# Designing a minibinder against an eL8/eL30-family protein

A phenylalanine juts from one of the target's helices, with charged residues on one side and the edge of a strand on the other. The target is a ribosomal protein eL8/eL30/eS12/Gadd45 domain-containing protein from the Terrabacteria group, and the binder is an 84-residue minibinder.

Target sequence: MNDWLKHLGLAHRAGKVVTGEDNIIYHIRAKKVELVIVASDASDNTKKKYFDKCAFYGIQCIEYGMIQDVSHAIGKANRVAVGITDTGFAKGLIAKILK

Starting binder: NNMTVEDAKLKIRLFLIDIKVHVRRAKKGEKSEESYEGMIKFAKRILRLAKKFGLEGFPAAKEVKKQKKILEKYLKKVRKEKNQ

Computed backbone of the complex, before any changes:
């Protein structure tokens, strides 16, 4: 498992990951999310929705990873996107993604 | 104010990836005035952060400035089409 996916799993176990479209969008609008990651193989409409919402509310959003890998890292299925709610875990993820 | 220079560099580099997606989508013909406005505002914040930390010469910060200018052109185009 990639280092960033291990770190995502740790963030999830610590209760610092939100999933589900309505839940992620709620956290974007409330500015309660530090980073949104959308899987690279998500549909174009899905990517557009998250990028547009994040842009409007000033939340950093990246396209990275694949649906299967993201889902497996947090023990779920069909998770096209995740929100990281903790600054420390978000920073750790960014550092591993950007090496 | 616990942010280090290295934290600022990471934030600027991450933002560069983010704004490049928006520029790429704009070049493909997606019209999103609110997203362009949001990203331009966000880019201004990132460039102020760069100035605060002495990072105006940092390659990613220079590139953010370039991408912001590209999005500004797309925003101007969308507004012009709206007023026709």
């Amino acid at each position: 498992m990639n280092d960033w996916l291990k770190h995502l799993g740790l963030a999830h176990r610590a209760g610092k990951v939100v999933t589900g479209e309505d839940n992620i969008i709620y956290h974007i609008r409330a500015k309660k999310v530090e980073l949104v990651i959308v899987a690279s193989d998500a549909s174009d409409n899905t990517k557009k929705k998250y990028f547009d919402k994040c842009a409007f509310y000033g939340i950093q959003c990246i396209e990275y990873g694949m649906i299967q890998d993201v889902s497996h890292a947090i023990g779920k299925a069909n998770r096209v996107a995740v929100g990281i709610t903790d600054t420390g875990f978000a920073k750790g993820l960014i550092a591993k993604i950007l090496k | 104010n616990n942010m280090t220079v290295e934290d600022a560099k990471l934030k600027i580099r991450l933002f560069l990836i983010d704004i490049k997606v928006h520029v790429r989508r704009a070049k493909k013909g997606e019209k999103s005035e609110e997203s362009y406005e949001g990203m331009i505002k966000f880019a201004k914040r990132i460039l102020r952060l760069a100035k605060k930390f002495g990072l105006e010469g940092f390659p990613a910060a220079k590139e953010v400035k370039k991408q912001k200018k590209i999005l500004e052109k797309y925003l101007k185009k969308v507004r012009k089409e709206k007023n026709q």

All structures and binding outcomes here are computer predictions, not measurements. Each design makes substitutions in the template, meaning the best binder so far, and is compared with it.

## Facing the target's F51 helix

Problem: Do E to L at position 34 and M to F at position 39 together reduce predicted affinity?

Solution: Yes, greatly. In the template, these helix 2 residues rest against target F56 and A55, respectively. With both replaced, no reliable bound arrangement emerges, and neither substitution can be blamed alone.

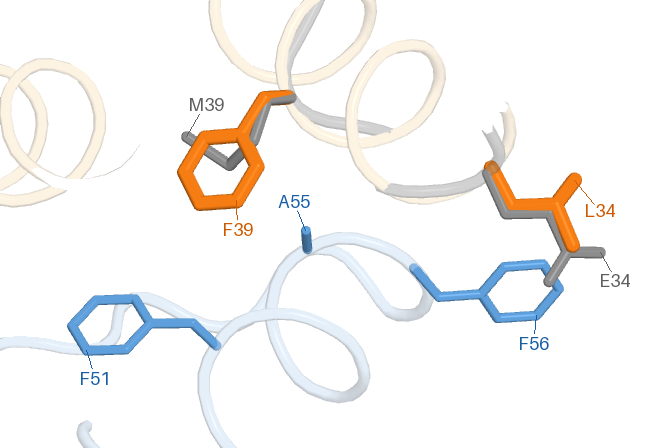
E to L at 34 and M to F at 39, overlaid on the template's pose near target F51, A55 and F56, with old side chains gray, new ones orange and target residues blue. Throughout, dashed lines are the polar contacts of just the one model drawn; only those that persist from model to model count as bonds in the text.

Problem: Following H to A at position 22, how does predicted binding compare with the template's?

Solution: It is far worse. H22, on helix 1, lies against target F51, and the alanine design has no convincing placement. A methyl group probably cannot replace the ring's contact.

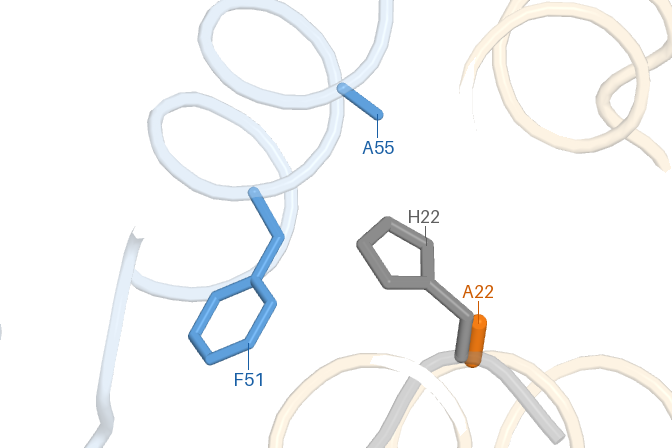
H to A at 22, near target F51 and A55.

Problem: Which is predicted to bind more tightly, the template or a design with R to P at position 25 and S to L at position 35?

Solution: The template, by far. Its R25 forms a salt bridge with target D44 and leans on K48, while its S35 hydrogen-bonds to target D52. The new design finds no dependable pose. Proline may distort helix 1, but the two effects cannot be separated.

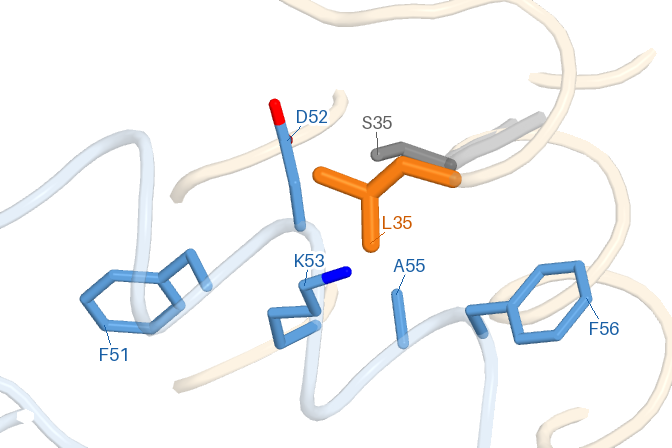
S to L at 35, overlaid on the template's pose near target D52, A55 and F56.

## The I94–L98 patch and D52

Problem: Does L to K at position 14 make a tighter or looser predicted binder?

Solution: Much looser. L14, on helix 1, nestles among target Q60, I62 and I94. With lysine the docking becomes uncertain, plausibly because burying a charge in this largely nonpolar patch is costly.

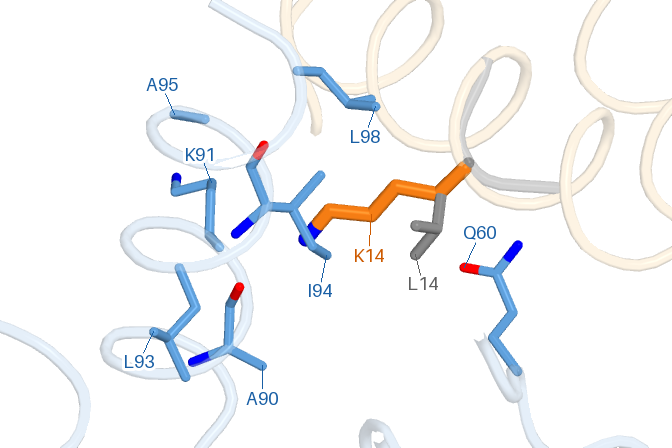
L to K at 14, overlaid on the template's pose near target Q60, I94 and L98.

Problem: With S to A at position 35, does the binder retain less predicted affinity?

Solution: No, it holds more, and this design becomes the template. Alanine gives up the hydrogen bond to target D52 but still touches it, while binder S32 picks up a bond to D52. Alanine's preference for helices may also help.

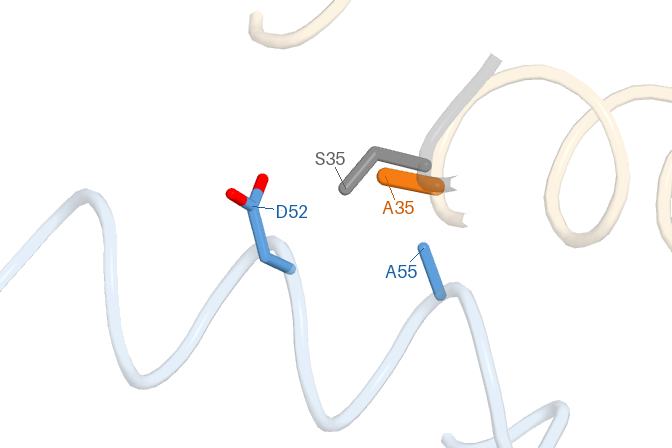
S to A at 35, near target D52 and A55.

Problem: Does R to W at position 13 reduce predicted affinity?

Solution: Yes, sharply. Tryptophan still touches target L98 but loses arginine's hydrogen bond to its backbone. Binder L10 also loses target A95 and L98, and binder K11 its bond to target Q60, suggesting that the bulky ring unsettles helix 1.

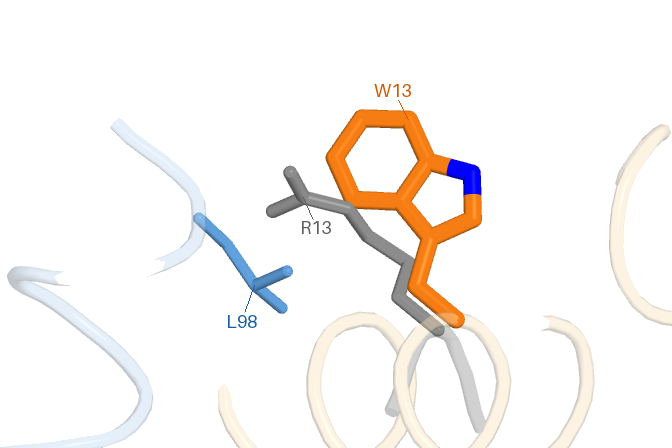
R to W at 13, beside target L98.

## The binder's loop and the target's strand edge

Problem: Following E to D at position 30 and S to N at position 32, how does predicted binding compare?

Solution: It is better, and both loop substitutions enter the template. E30 sits near the like-charged target D44, whereas D30 forms a salt bridge with target K48, though it approaches the acidic D52. N32 keeps serine's bond to target D52 and drops the one to K48. Better charge pairing may explain the gain, but neither change is tested alone.

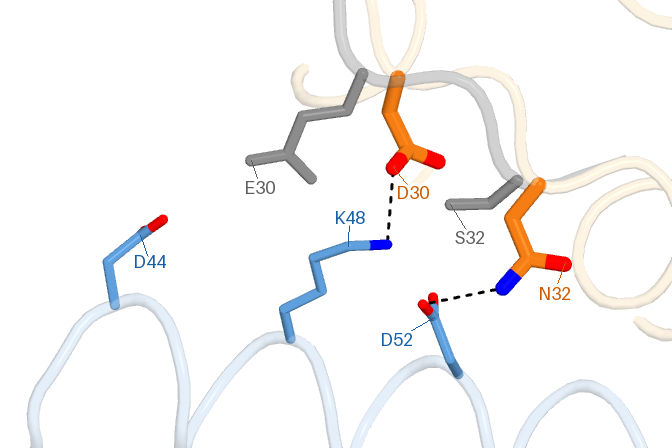
E to D at 30 and S to N at 32, near target D44, K48 and D52.

Problem: Which is predicted to bind more tightly, the template or a design with R to Y at position 45?

Solution: The template, by a wide margin. R45 reaches from helix 2 to hydrogen-bond with the backbone of target G58. Tyrosine makes no lasting contact, perhaps lacking arginine's flexible reach, and binder D18 stops packing against target C61.

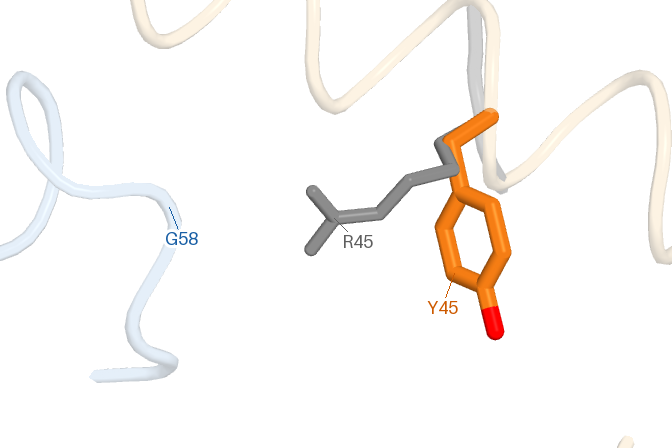
R to Y at 45, near target G58.

Problem: Is a design with A to D at position 35 predicted to be tighter or looser?

Solution: Far looser. Alanine's contact with target D52 gives way to an unresolved pose, probably because the two carboxylates would repel.

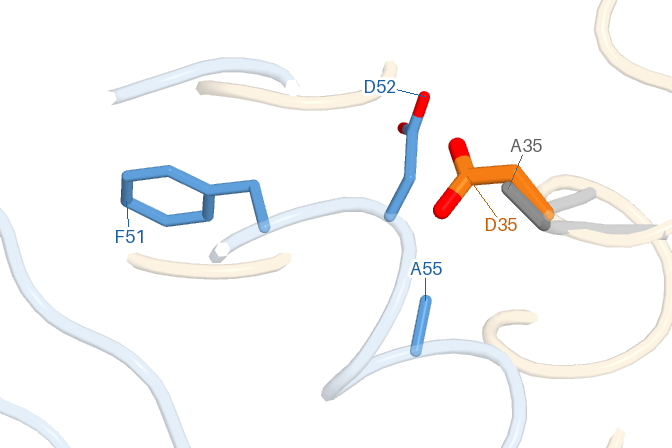
A to D at 35, overlaid on the template's pose near target F51, D52 and A55.

Problem: With D to N at position 18, is less predicted affinity retained?

Solution: No, about the same, so the template stays. Both helix 1 side chains touch target C61 and hydrogen-bond to its backbone, so the charge seems dispensable. New contacts elsewhere, including a bond from binder H22 to the target F51 backbone, bring no clear gain.

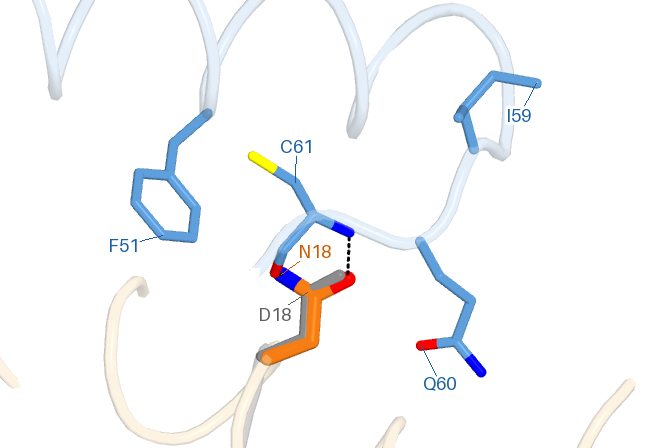
D to N at 18, near target F51, Q60 and C61.

Problem: Does A to M at position 35 reduce predicted affinity?

Solution: Yes, greatly. Methionine touches target D52 as alanine does, and binder R25 gains contact with target K47. These contacts do not explain the drop.

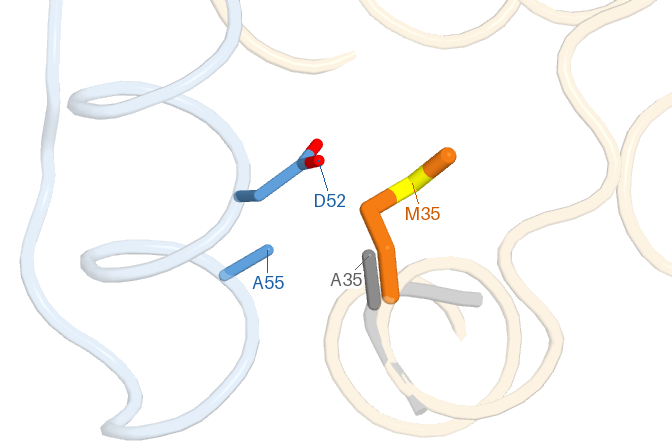
A to M at 35, near target D52 and A55.

## Along helix 1 and around the turn

Problem: Following F to W at position 15, how does predicted binding compare?

Solution: It is much worse. F15 only grazes target Q60, while tryptophan presses on G58 and Q60. Binder L14 and H22 gain contacts, but binder D7, L10 and K11 lose contacts with target K91, A95 and Q60, respectively. The larger ring may shift helix 1.

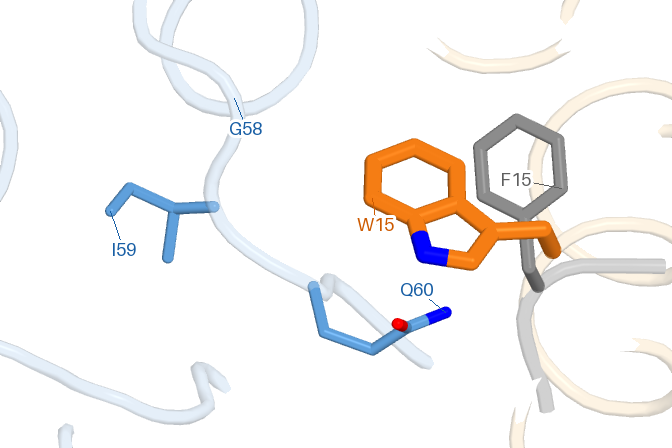
F to W at 15, near target G58, I59 and Q60.

Problem: Which is predicted to bind more tightly, the template or a design with R to G at position 25?

Solution: The template, by far. Glycine loses both the salt bridge to target D44 and the packing against K48, and it may also loosen the helix.

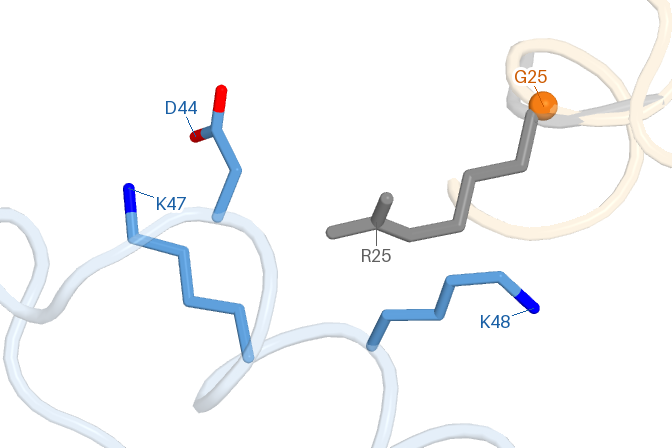
R to G at 25, near target D44, K47 and K48.

Problem: Does R to H at position 13 make a tighter or looser predicted binder?

Solution: Looser, though less drastically than tryptophan. Histidine also touches target L98 without bonding to its backbone. Both results suggest that arginine's hydrogen bond matters.

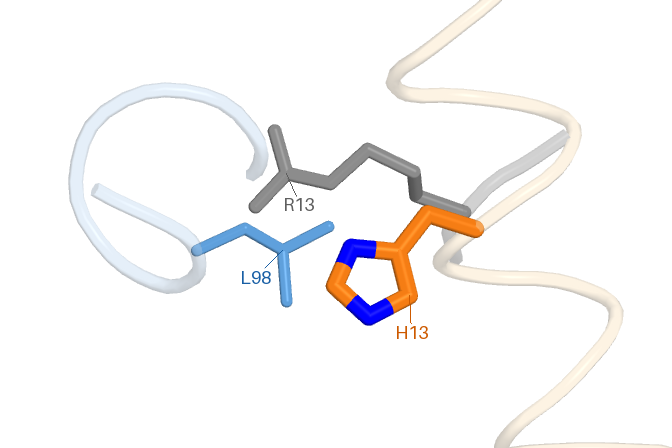
R to H at 13, beside target L98.

Problem: With E to N at position 34, does the binder retain less predicted affinity?

Solution: Yes, less. Asparagine still meets target F56, while distant binder L10 loses contact with target I94. The local contacts offer no clear cause.

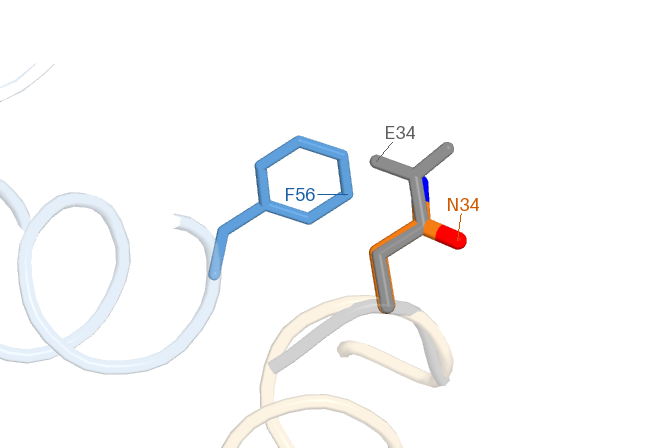
E to N at 34, beside target F56.

Problem: Does D to W at position 30 reduce predicted affinity?

Solution: Yes, severely. Tryptophan lies against target K48 but cannot form aspartate's salt bridge, and binder R25 loses its bridge to target D44. This region appears to favor paired charges over bulk.

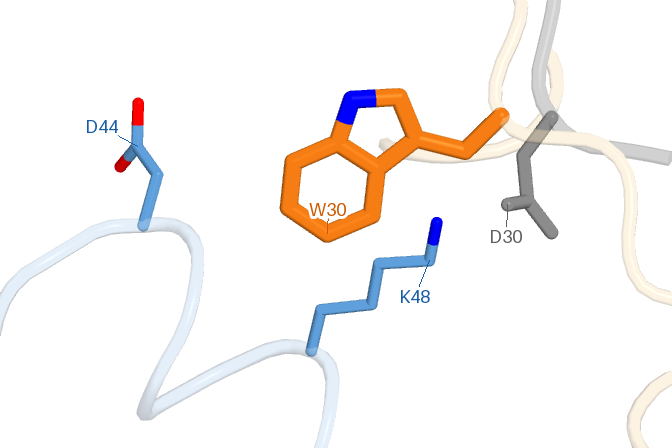
D to W at 30, near target D44 and K48.

## The C61 backbone and helix 2

Problem: Following D to Q at position 18, how does predicted binding compare?

Solution: It is better, and this design becomes the template. Glutamine keeps aspartate's contacts with target C61, adds a hydrogen bond to the I59 backbone, and packs against F51 and Q60. Binder H22 gains a bond to the target F51 backbone, while binder K11 loses its bond to target Q60. Since asparagine brings no gain, glutamine's extra length probably matters.

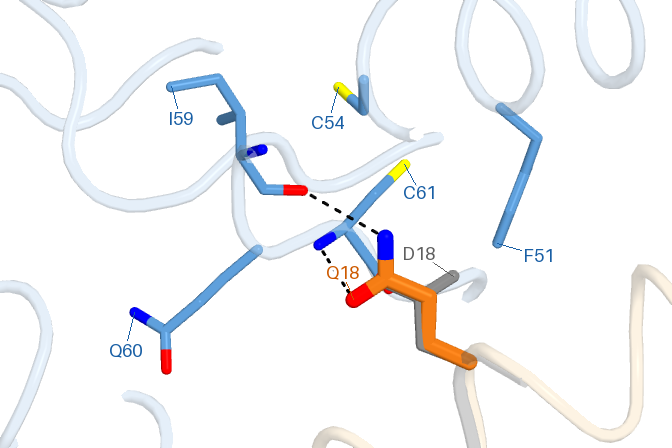
D to Q at 18, near target F51, I59, Q60 and C61.

Problem: Which is predicted to bind more tightly, this template or a design with A to M at position 35?

Solution: Neither; they look equivalent, and alanine stays. Both residues touch target D52. The same substitution is very costly before Q18 is present, so its effect appears to depend on the rest of the interface.

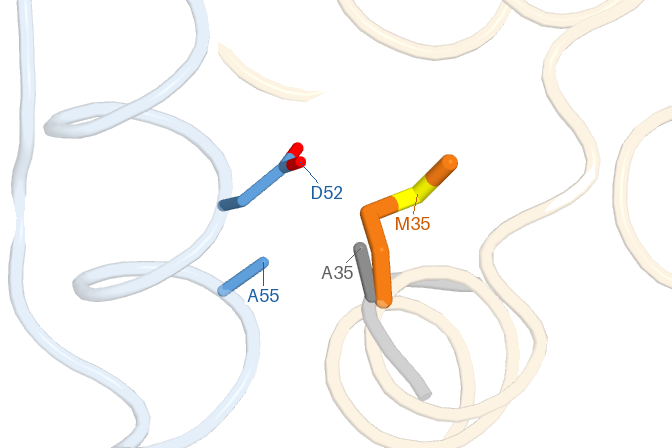
A to M at 35 in the Q18 template, near target D52 and A55.

Problem: Is a design with E to P at position 34 predicted to be tighter or looser?

Solution: Neither; it roughly matches the template, which is kept. Proline preserves the contact with target F56 and may be tolerated because it sits near the start of helix 2.

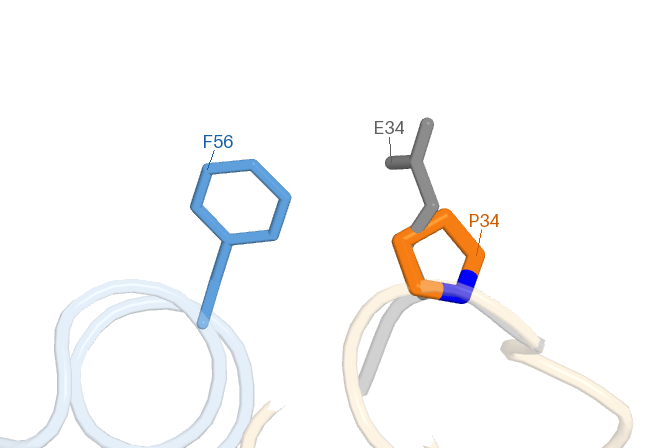
E to P at 34, beside target F56.

## The whole interface

The best design carries D to Q at 18, E to D at 30, S to N at 32 and S to A at 35. It is predicted to bind far better than the starting binder, with a confidently modelled interface.

Final binder: NNMTVEDAKLKIRLFLIQIKVHVRRAKKGDKNEEAYEGMIKFAKRILRLAKKFGLEGFPAAKEVKKQKKILEKYLKKVRKEKNQ

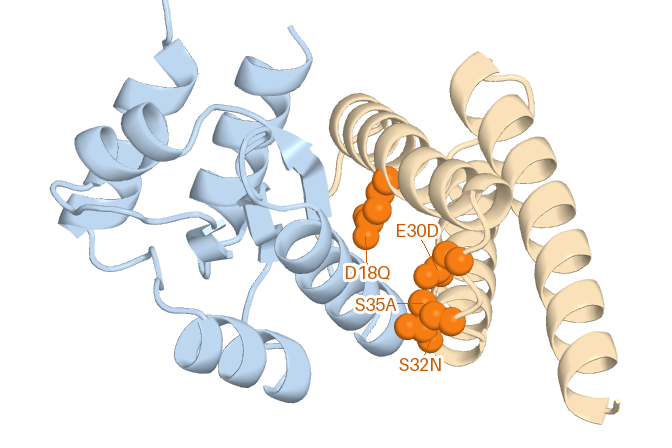
The final complex, with the target pale blue, the binder pale orange and side chains that differ from the start shown as orange spheres.

The predictions favor a nonpolar residue at binder position 14 against target I62 and I94, and a ring such as histidine at 22 against target F51. They favor long hydrogen-bonding side chains facing the target's backbone: R13 to L98, Q18 to I59 and C61, and R45 to G58. At the charged end, they favor binder R25 paired with target D44, and binder D30 with target K48, alongside N32. Alanine is the most dependable choice at 35, while 34 accepts glutamate or proline.

They disfavor lysine at 14, aspartate at 35, asparagine at 34, tryptophan at 13, 15 or 30, and giving up the side-chain contacts of H22, R25 or R45.